Interviewer: How does a nanobody grip a surface where exposed aromatic rings, which suit nonpolar partners, lie beside positive charges that need polar ones? The target is a RapZ C-terminal domain-containing protein from Desulfobulbaceae.

Target: MTGYAGGDCSPGFEIFSFGYKHGPPEAECVIDVRFLPNAYWVPELRPRTGLDPEVAAHALDTETGRRFLVLLEPLVAFLVAEQIRAGKGGGRLAVGCTGGRHRSVAVVERLQRLLSGRFPSLRFRHRDIDKV

Starting nanobody: DVQLVESGGGLVQPGGSLRLSCAASGFTFSDYDMGWFRQAPGKEREFIGAINSIFGLTFYAVSVKGRFTISRDNSKNTLYLQMNSLRPEDTAVYYCAANYDGTSPYPERIYWGQGTLVTVSS

In silico complex, binder last:
């Protein structure tokens, strides 16, 4: 069980952000969000992260971002529900962008707000948010 | 070896149109997001918009949205900026820019062209 972290209890499903430049993710499902607007182009947004509302808005408060989220939320909810129903531990969904600091972080944060109340066992992590 | 060479700048009257080109070499063009910036005299360099390598989606600064169109031709390694309804405020040096958006562990940085001057004046 390569995804099993602790041994004391089964870990829940994990959704995490990563940067492609920092190596591949270890996950059963990988969603590449590099099609979203990249905050790195904007000098004042560049040093910030997808935790910042303005960076998140740059990527997600757009026509493309809104269309994406409408499709993403039900897909992710389905994957989480099926993993729970099957009784498997350690399922993982990775969301990736180039650096893992802006777009992928923003998407994972939004998924946390949309899904965490519905699935209390969901875990969220930002793998590369502090890397340059 | 990265080279970005802008062309097409010049003098144009208010309300006019101008098309800028950026010839790119020294990298795999289709792996890079491409963008346009401008710098008016005495001001900091301003982001205008970008076109990403994935799906060719475009994004624009509010100041130019609806008037400027970014496109790319990967077969010619060329980025374009179509500028319509030009205003005196659009007077600036326009810079082509490239940003890697692939999977390799390259450092994040923007590569710049030399710039081409656009003057919008009566």

Designer: Its CDR2 loop covers the target's Phe35, framework and loop residues surround the target's Trp41, and CDR3 meets the charges. Numbering is sequential along each chain, not an antibody scheme. All structures are computed, and each outcome comes from comparing predicted interfaces, not from measurement. The best design so far is the template for each step.

Interviewer: What does N52T do in CDR2?

Designer: Predicted affinity increases greatly, making this the template. Asn52 hydrogen-bonds to the backbone of target Phe35, whereas Thr52 only grazes that region. However, binder Tyr100, Asp101 and Gly102 gain contacts with target Thr98, the glycine giving up its bond to target Arg34. The benefit may come indirectly, through CDR3.

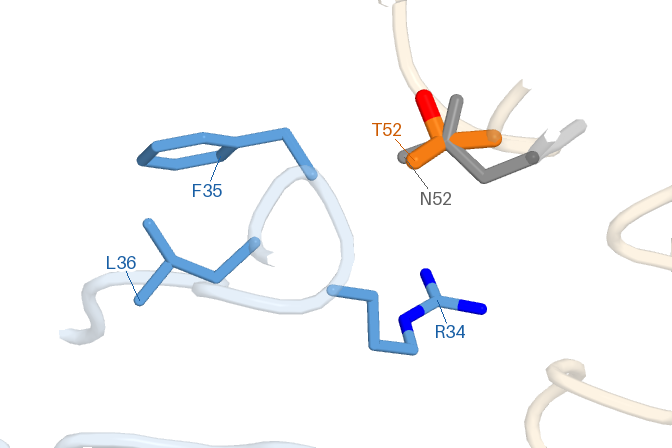
N52T beside target Arg34, Phe35 and Leu36, with the old side chain gray, the new orange and the target blue. Dashes in these pictures mark polar contacts in a single prediction; the text counts only contacts that most of the models share.

Interviewer: And S104N, in CDR3?

Designer: The calculation strongly disfavors it. Either side chain only skims target Lys21, but the backbones of binder Asp101 and Gly102 lose their bonds to target Thr98, suggesting a shifted loop.

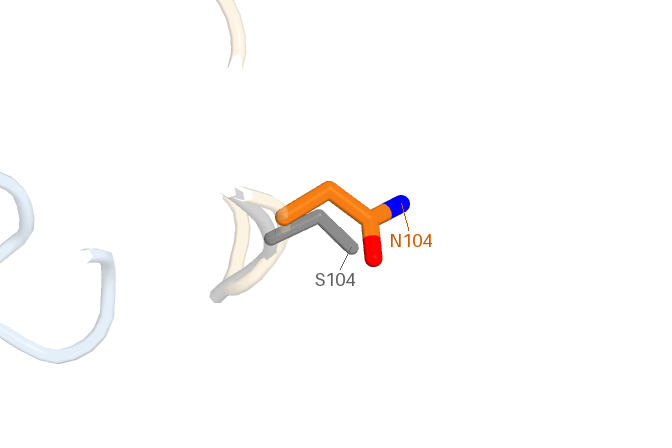
S104N, with no target residue near enough to draw.

Interviewer: What about R109K, further along that loop?

Designer: It is expected to be a weaker binder. Both residues are positive and hardly reach target Tyr40, so the contacts don't explain why.

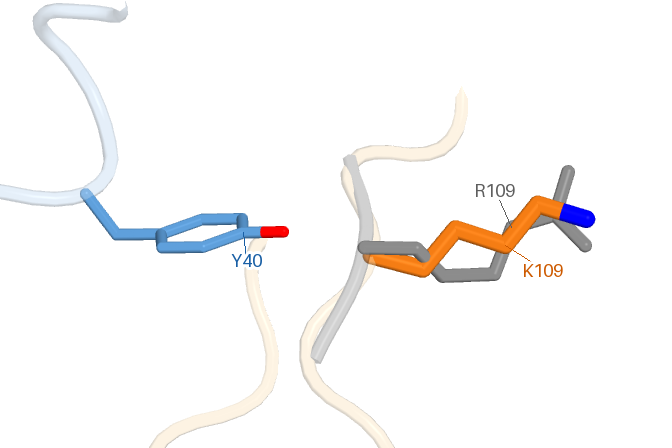
R109K beside target Tyr40.

Interviewer: N99Q lengthens a CDR3 amide. What follows?

Designer: Predicted affinity decreases sharply. Gln99 still lies against target Tyr40 and Trp41 and adds a hydrogen bond to Asn38. But binder Asp33 leaves Trp41, and CDR3 loosens around target Thr98. The extra length probably displaces its neighbors.

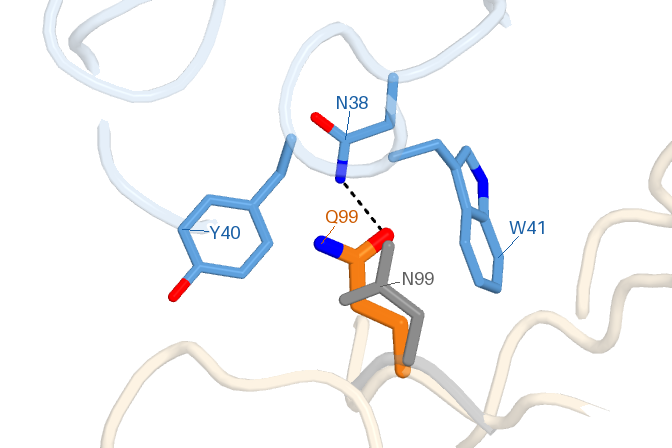
N99Q among target Asn38, Tyr40 and Trp41.

Interviewer: How does A98W+D101Y+P105Y fare, all in CDR3?

Designer: It is far inferior by the score. Asp101 forms a salt bridge with target Arg103 and hydrogen bonds with Arg34 and Thr98, while Tyr101 merely rests against Thr98. Binder positions 98 and 105 stay peripheral. Losing the carboxylate is a plausible cause, though this step cannot separate the mutations.

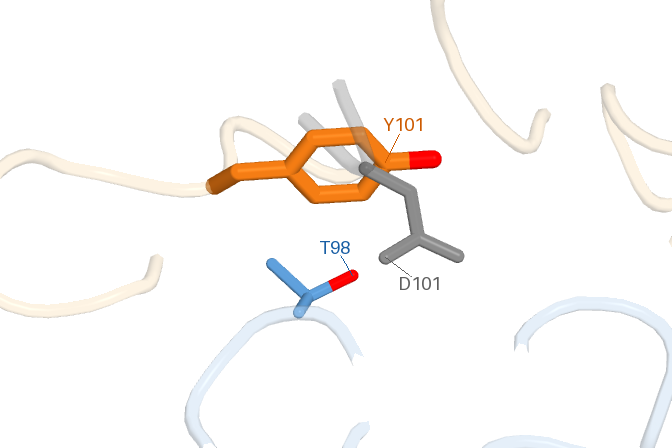
D101Y near target Thr98, with the old binder laid onto the new pose.

Interviewer: What happens with T103D, in the same loop?

Designer: That is expected to be a much weaker binder. Asp103 keeps threonine's contact with target Tyr20 and gains a salt bridge to Arg34, but other CDR3 residues lose contacts with target Tyr40 and Thr98. The charge pair apparently comes at the expense of the loop's fit.

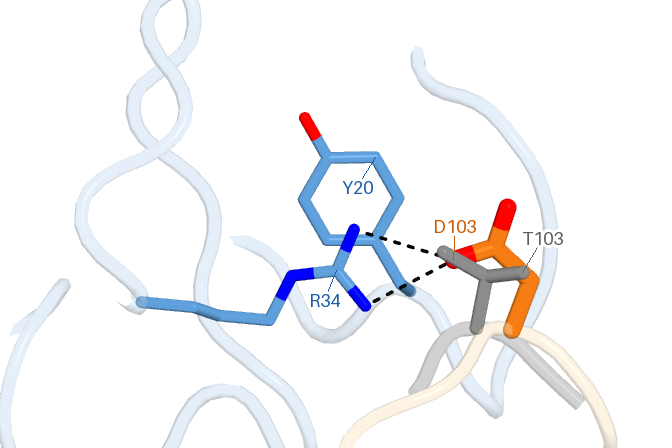
T103D with target Tyr20 and Arg34.

Interviewer: And next door, G102Y?

Designer: It is heavily disfavored by the calculation. The tyrosine leans on target Arg34, and its backbone bonds there instead of to Thr98. Binder Ile54 loses touch with Arg34, and binder Asn99 and Tyr100 shed contacts too, which suggests crowding.

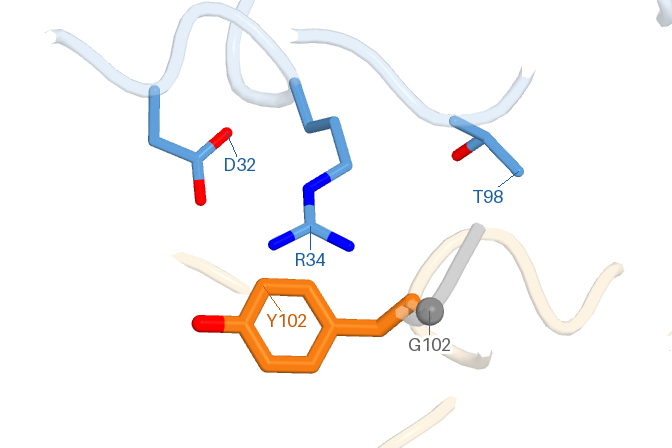
G102Y with target Asp32, Arg34 and Thr98.

Interviewer: Back in CDR2, what does I54L do?

Designer: Predicted affinity increases, and the mutation joins the template. Leu54 retains contact with target Arg34 and Phe35 and also reaches Asp32. Branching farther from the backbone seems to fit this patch better.

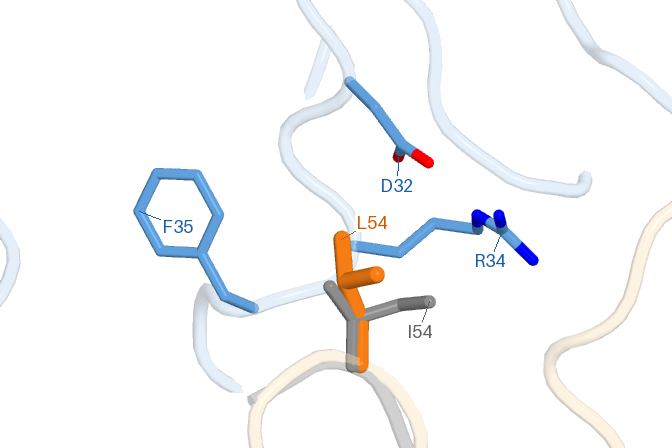
I54L with target Asp32, Arg34 and Phe35.

Interviewer: What comes of T103S+Y106E+E108Q in CDR3?

Designer: It is superior by the score, and all three carry forward. Ser103 stays against target Tyr20 and adds a hydrogen bond to Arg34. Glu106 bonds through its backbone to target Lys21, which the tyrosine only brushed. Gln108 gives up the Lys21 salt bridge but holds on to target Tyr40. Binder Gly102 also regains its Arg34 bond, while Asp101 loses its backbone bond to target Thr98. No single mutation can take the credit.

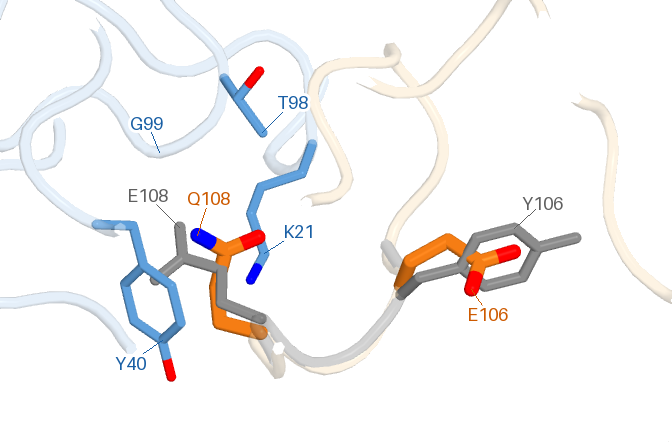
E108Q and Y106E with target Lys21, Tyr40, Thr98 and Gly99.

Interviewer: How does G102Y behave on this template?

Designer: Predicted affinity again decreases steeply. Glycine's backbone bonds to target Arg34 and Thr98 give way to simple contact with Arg34, and binder Asp33 disengages from target Asn38 and Trp41.

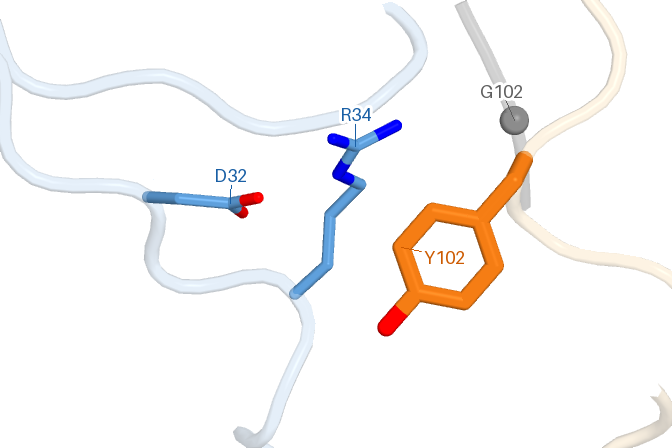
G102Y beside target Asp32 and Arg34.

Interviewer: What about a ring in CDR2, with L54F?

Designer: The calculation disfavors it. Phe54 meets target Asp32, Arg34 and Phe35 just as leucine does, so the contacts offer no clear reason. A flat, rigid ring may fit less snugly.

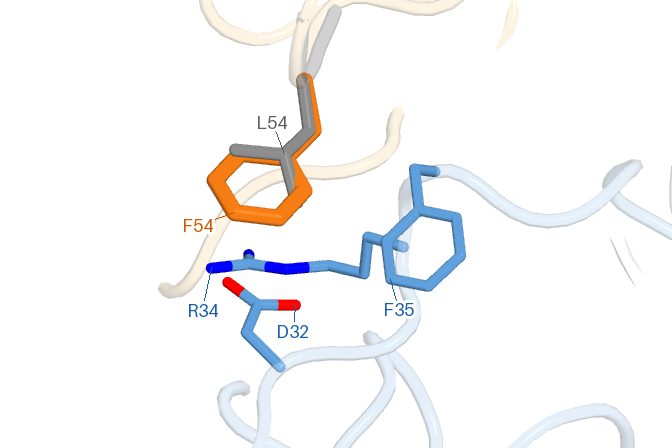
L54F with target Asp32, Arg34 and Phe35.

Interviewer: And M34E, in CDR1?

Designer: It is inferior by the score. Neither residue has much contact with target Trp41, and target Asn38 switches its hydrogen bond from binder Asp33 to Asp101. This methionine usually points into a nanobody's core, where a charge would probably be costly.

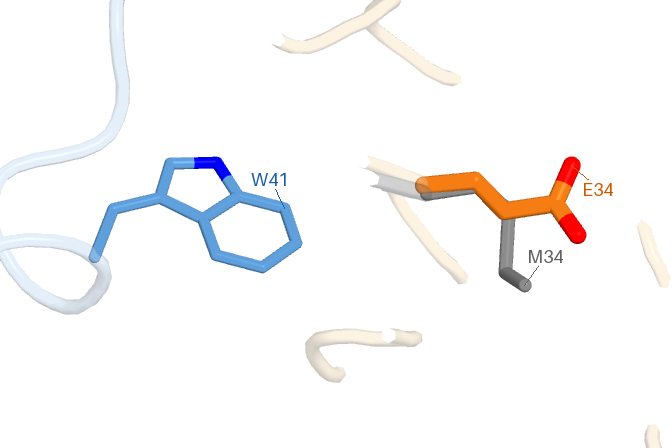
M34E near target Trp41.

Interviewer: What does E106L do in CDR3?

Designer: Predicted affinity is essentially unchanged, and the template keeps Glu106. Leucine makes the same backbone bond to target Lys21, so the negative charge appears dispensable here.

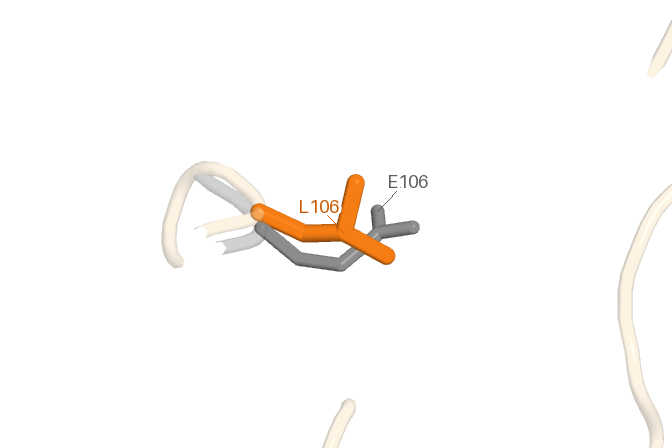
E106L, with no target residue near enough to draw.

Interviewer: How about a polar residue in CDR2, with L54N?

Designer: A weaker binder is expected. Asn54 touches target Phe35 and hydrogen-bonds to its backbone, but lacks leucine's contact with Asp32 and Arg34. Covering that surface seems worth more than the new bond.

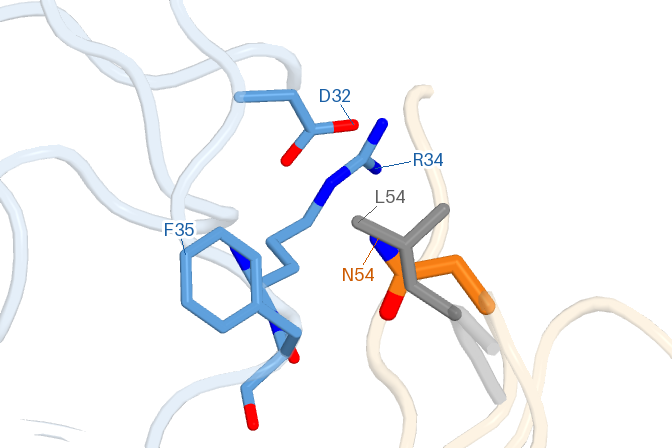
L54N with target Asp32, Arg34 and Phe35.

Interviewer: And Y100I, in CDR3?

Designer: Predicted affinity decreases. Tyr100 rests on target Thr98, while Ile100 finds no lasting partner. Binder Asp101 trades its bonds with target Arg34 and Thr98 for a salt bridge to Lys21, and binder Asp33 pairs with target Arg103. The ring may help hold the loop in register.

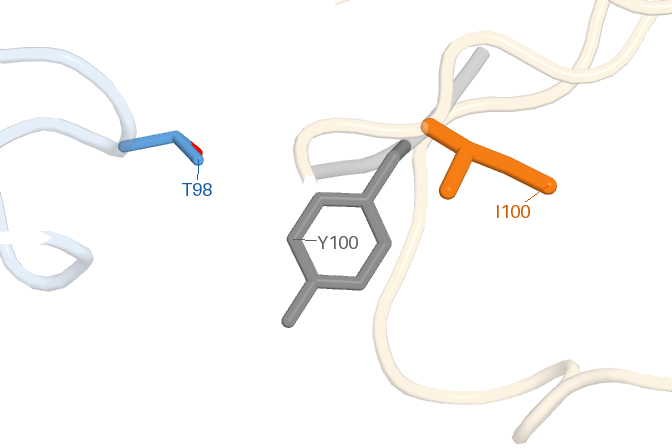
Y100I near target Thr98.

Interviewer: What is the effect of G102S?

Designer: It is far inferior by the score. Ser102 loses glycine's backbone bonds to target Arg34 and Thr98, and binder Asn99 and Tyr100 lose contacts as well. Since even a small side chain is costly, the loop probably needs a shape or close approach that only glycine allows.

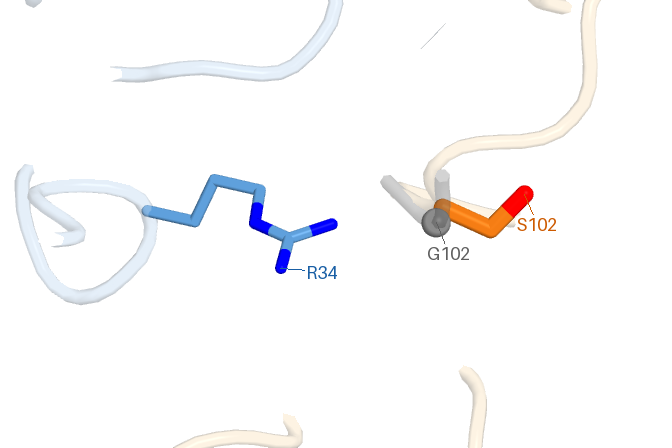
G102S beside target Arg34.

Interviewer: What about N99L+D101E+R109W in CDR3?

Designer: The calculation strongly disfavors it. In the template, Asn99 lies against target Tyr40 and Trp41, and Asp101 pairs with target Arg103. The variant cannot be placed reliably, so its contacts are unknown and no one mutation can be blamed.

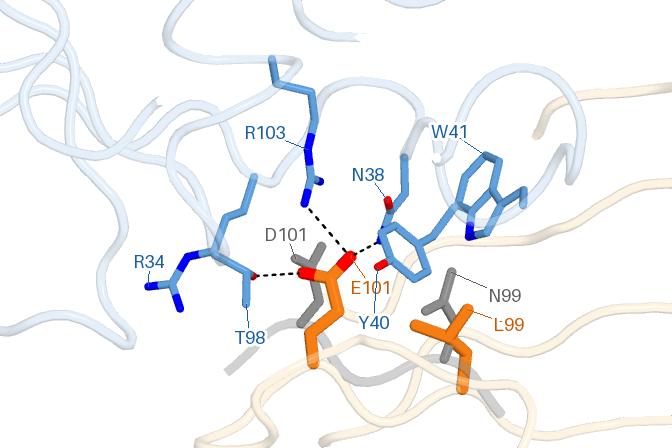
D101E and N99L with target Arg34, Asn38, Tyr40, Trp41, Thr98 and Arg103.

Interviewer: And D33P+F59I+E106Q, across the three CDRs?

Designer: This is expected to be a far weaker binder, and its position on the target is uncertain. It replaces Asp33, which meets target Asn38 and Trp41, and Phe59, which covers target Pro37. Binder position 106 tolerates leucine, so the other mutations are likelier causes, but neither is isolated.

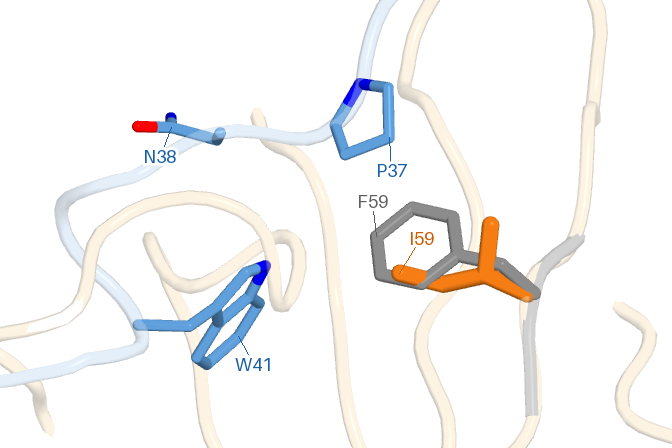
F59I with target Pro37, Asn38 and Trp41, the variant laid onto the earlier design's pose.

Interviewer: Which design comes out best overall?

Designer: The one carrying N52T+I54L+T103S+Y106E+E108Q. It is expected to be a much stronger binder than the start, and its interface is predicted with confidence.

Final nanobody: DVQLVESGGGLVQPGGSLRLSCAASGFTFSDYDMGWFRQAPGKEREFIGAITSLFGLTFYAVSVKGRFTISRDNSKNTLYLQMNSLRPEDTAVYYCAANYDGSSPEPQRIYWGQGTLVTVSS

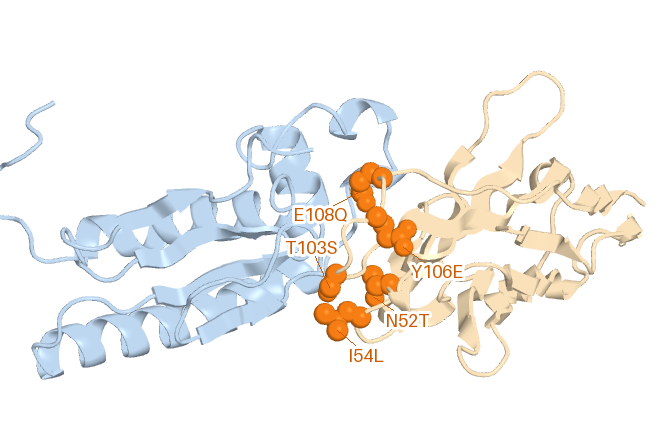
The final complex, with the target pale blue, the binder pale orange and side chains that differ from the start as orange spheres.

Interviewer: So what does this target want from a binder?

Designer: The predictions favor covering its exposed rings. Binder Asp33, Phe37, Ala50, Ala97, Asn99 and Ile110 enclose target Trp41, and binder Phe59 covers target Pro37. Around target Phe35, they favor threonine at binder position 52 and leucine at 54, alongside Phe55 and Leu57.

For the target's polar patch of Arg34, Thr98 and Arg103, they favor a closely fitted CDR3, with tyrosine at 100, aspartate at 101 and glycine at 102. Small, neutral Ser103 is favored together with Glu106 and Gln108, whose backbones bond to target Lys21 and Tyr40.

In the binder, they disfavor a side chain at 102, a longer amide at 99, an acid at 34 or 103, asparagine at 104, lysine at 109, and a ring or amide at 54. An added hydrogen bond or salt bridge is not predicted to pay when it disturbs the surrounding fit.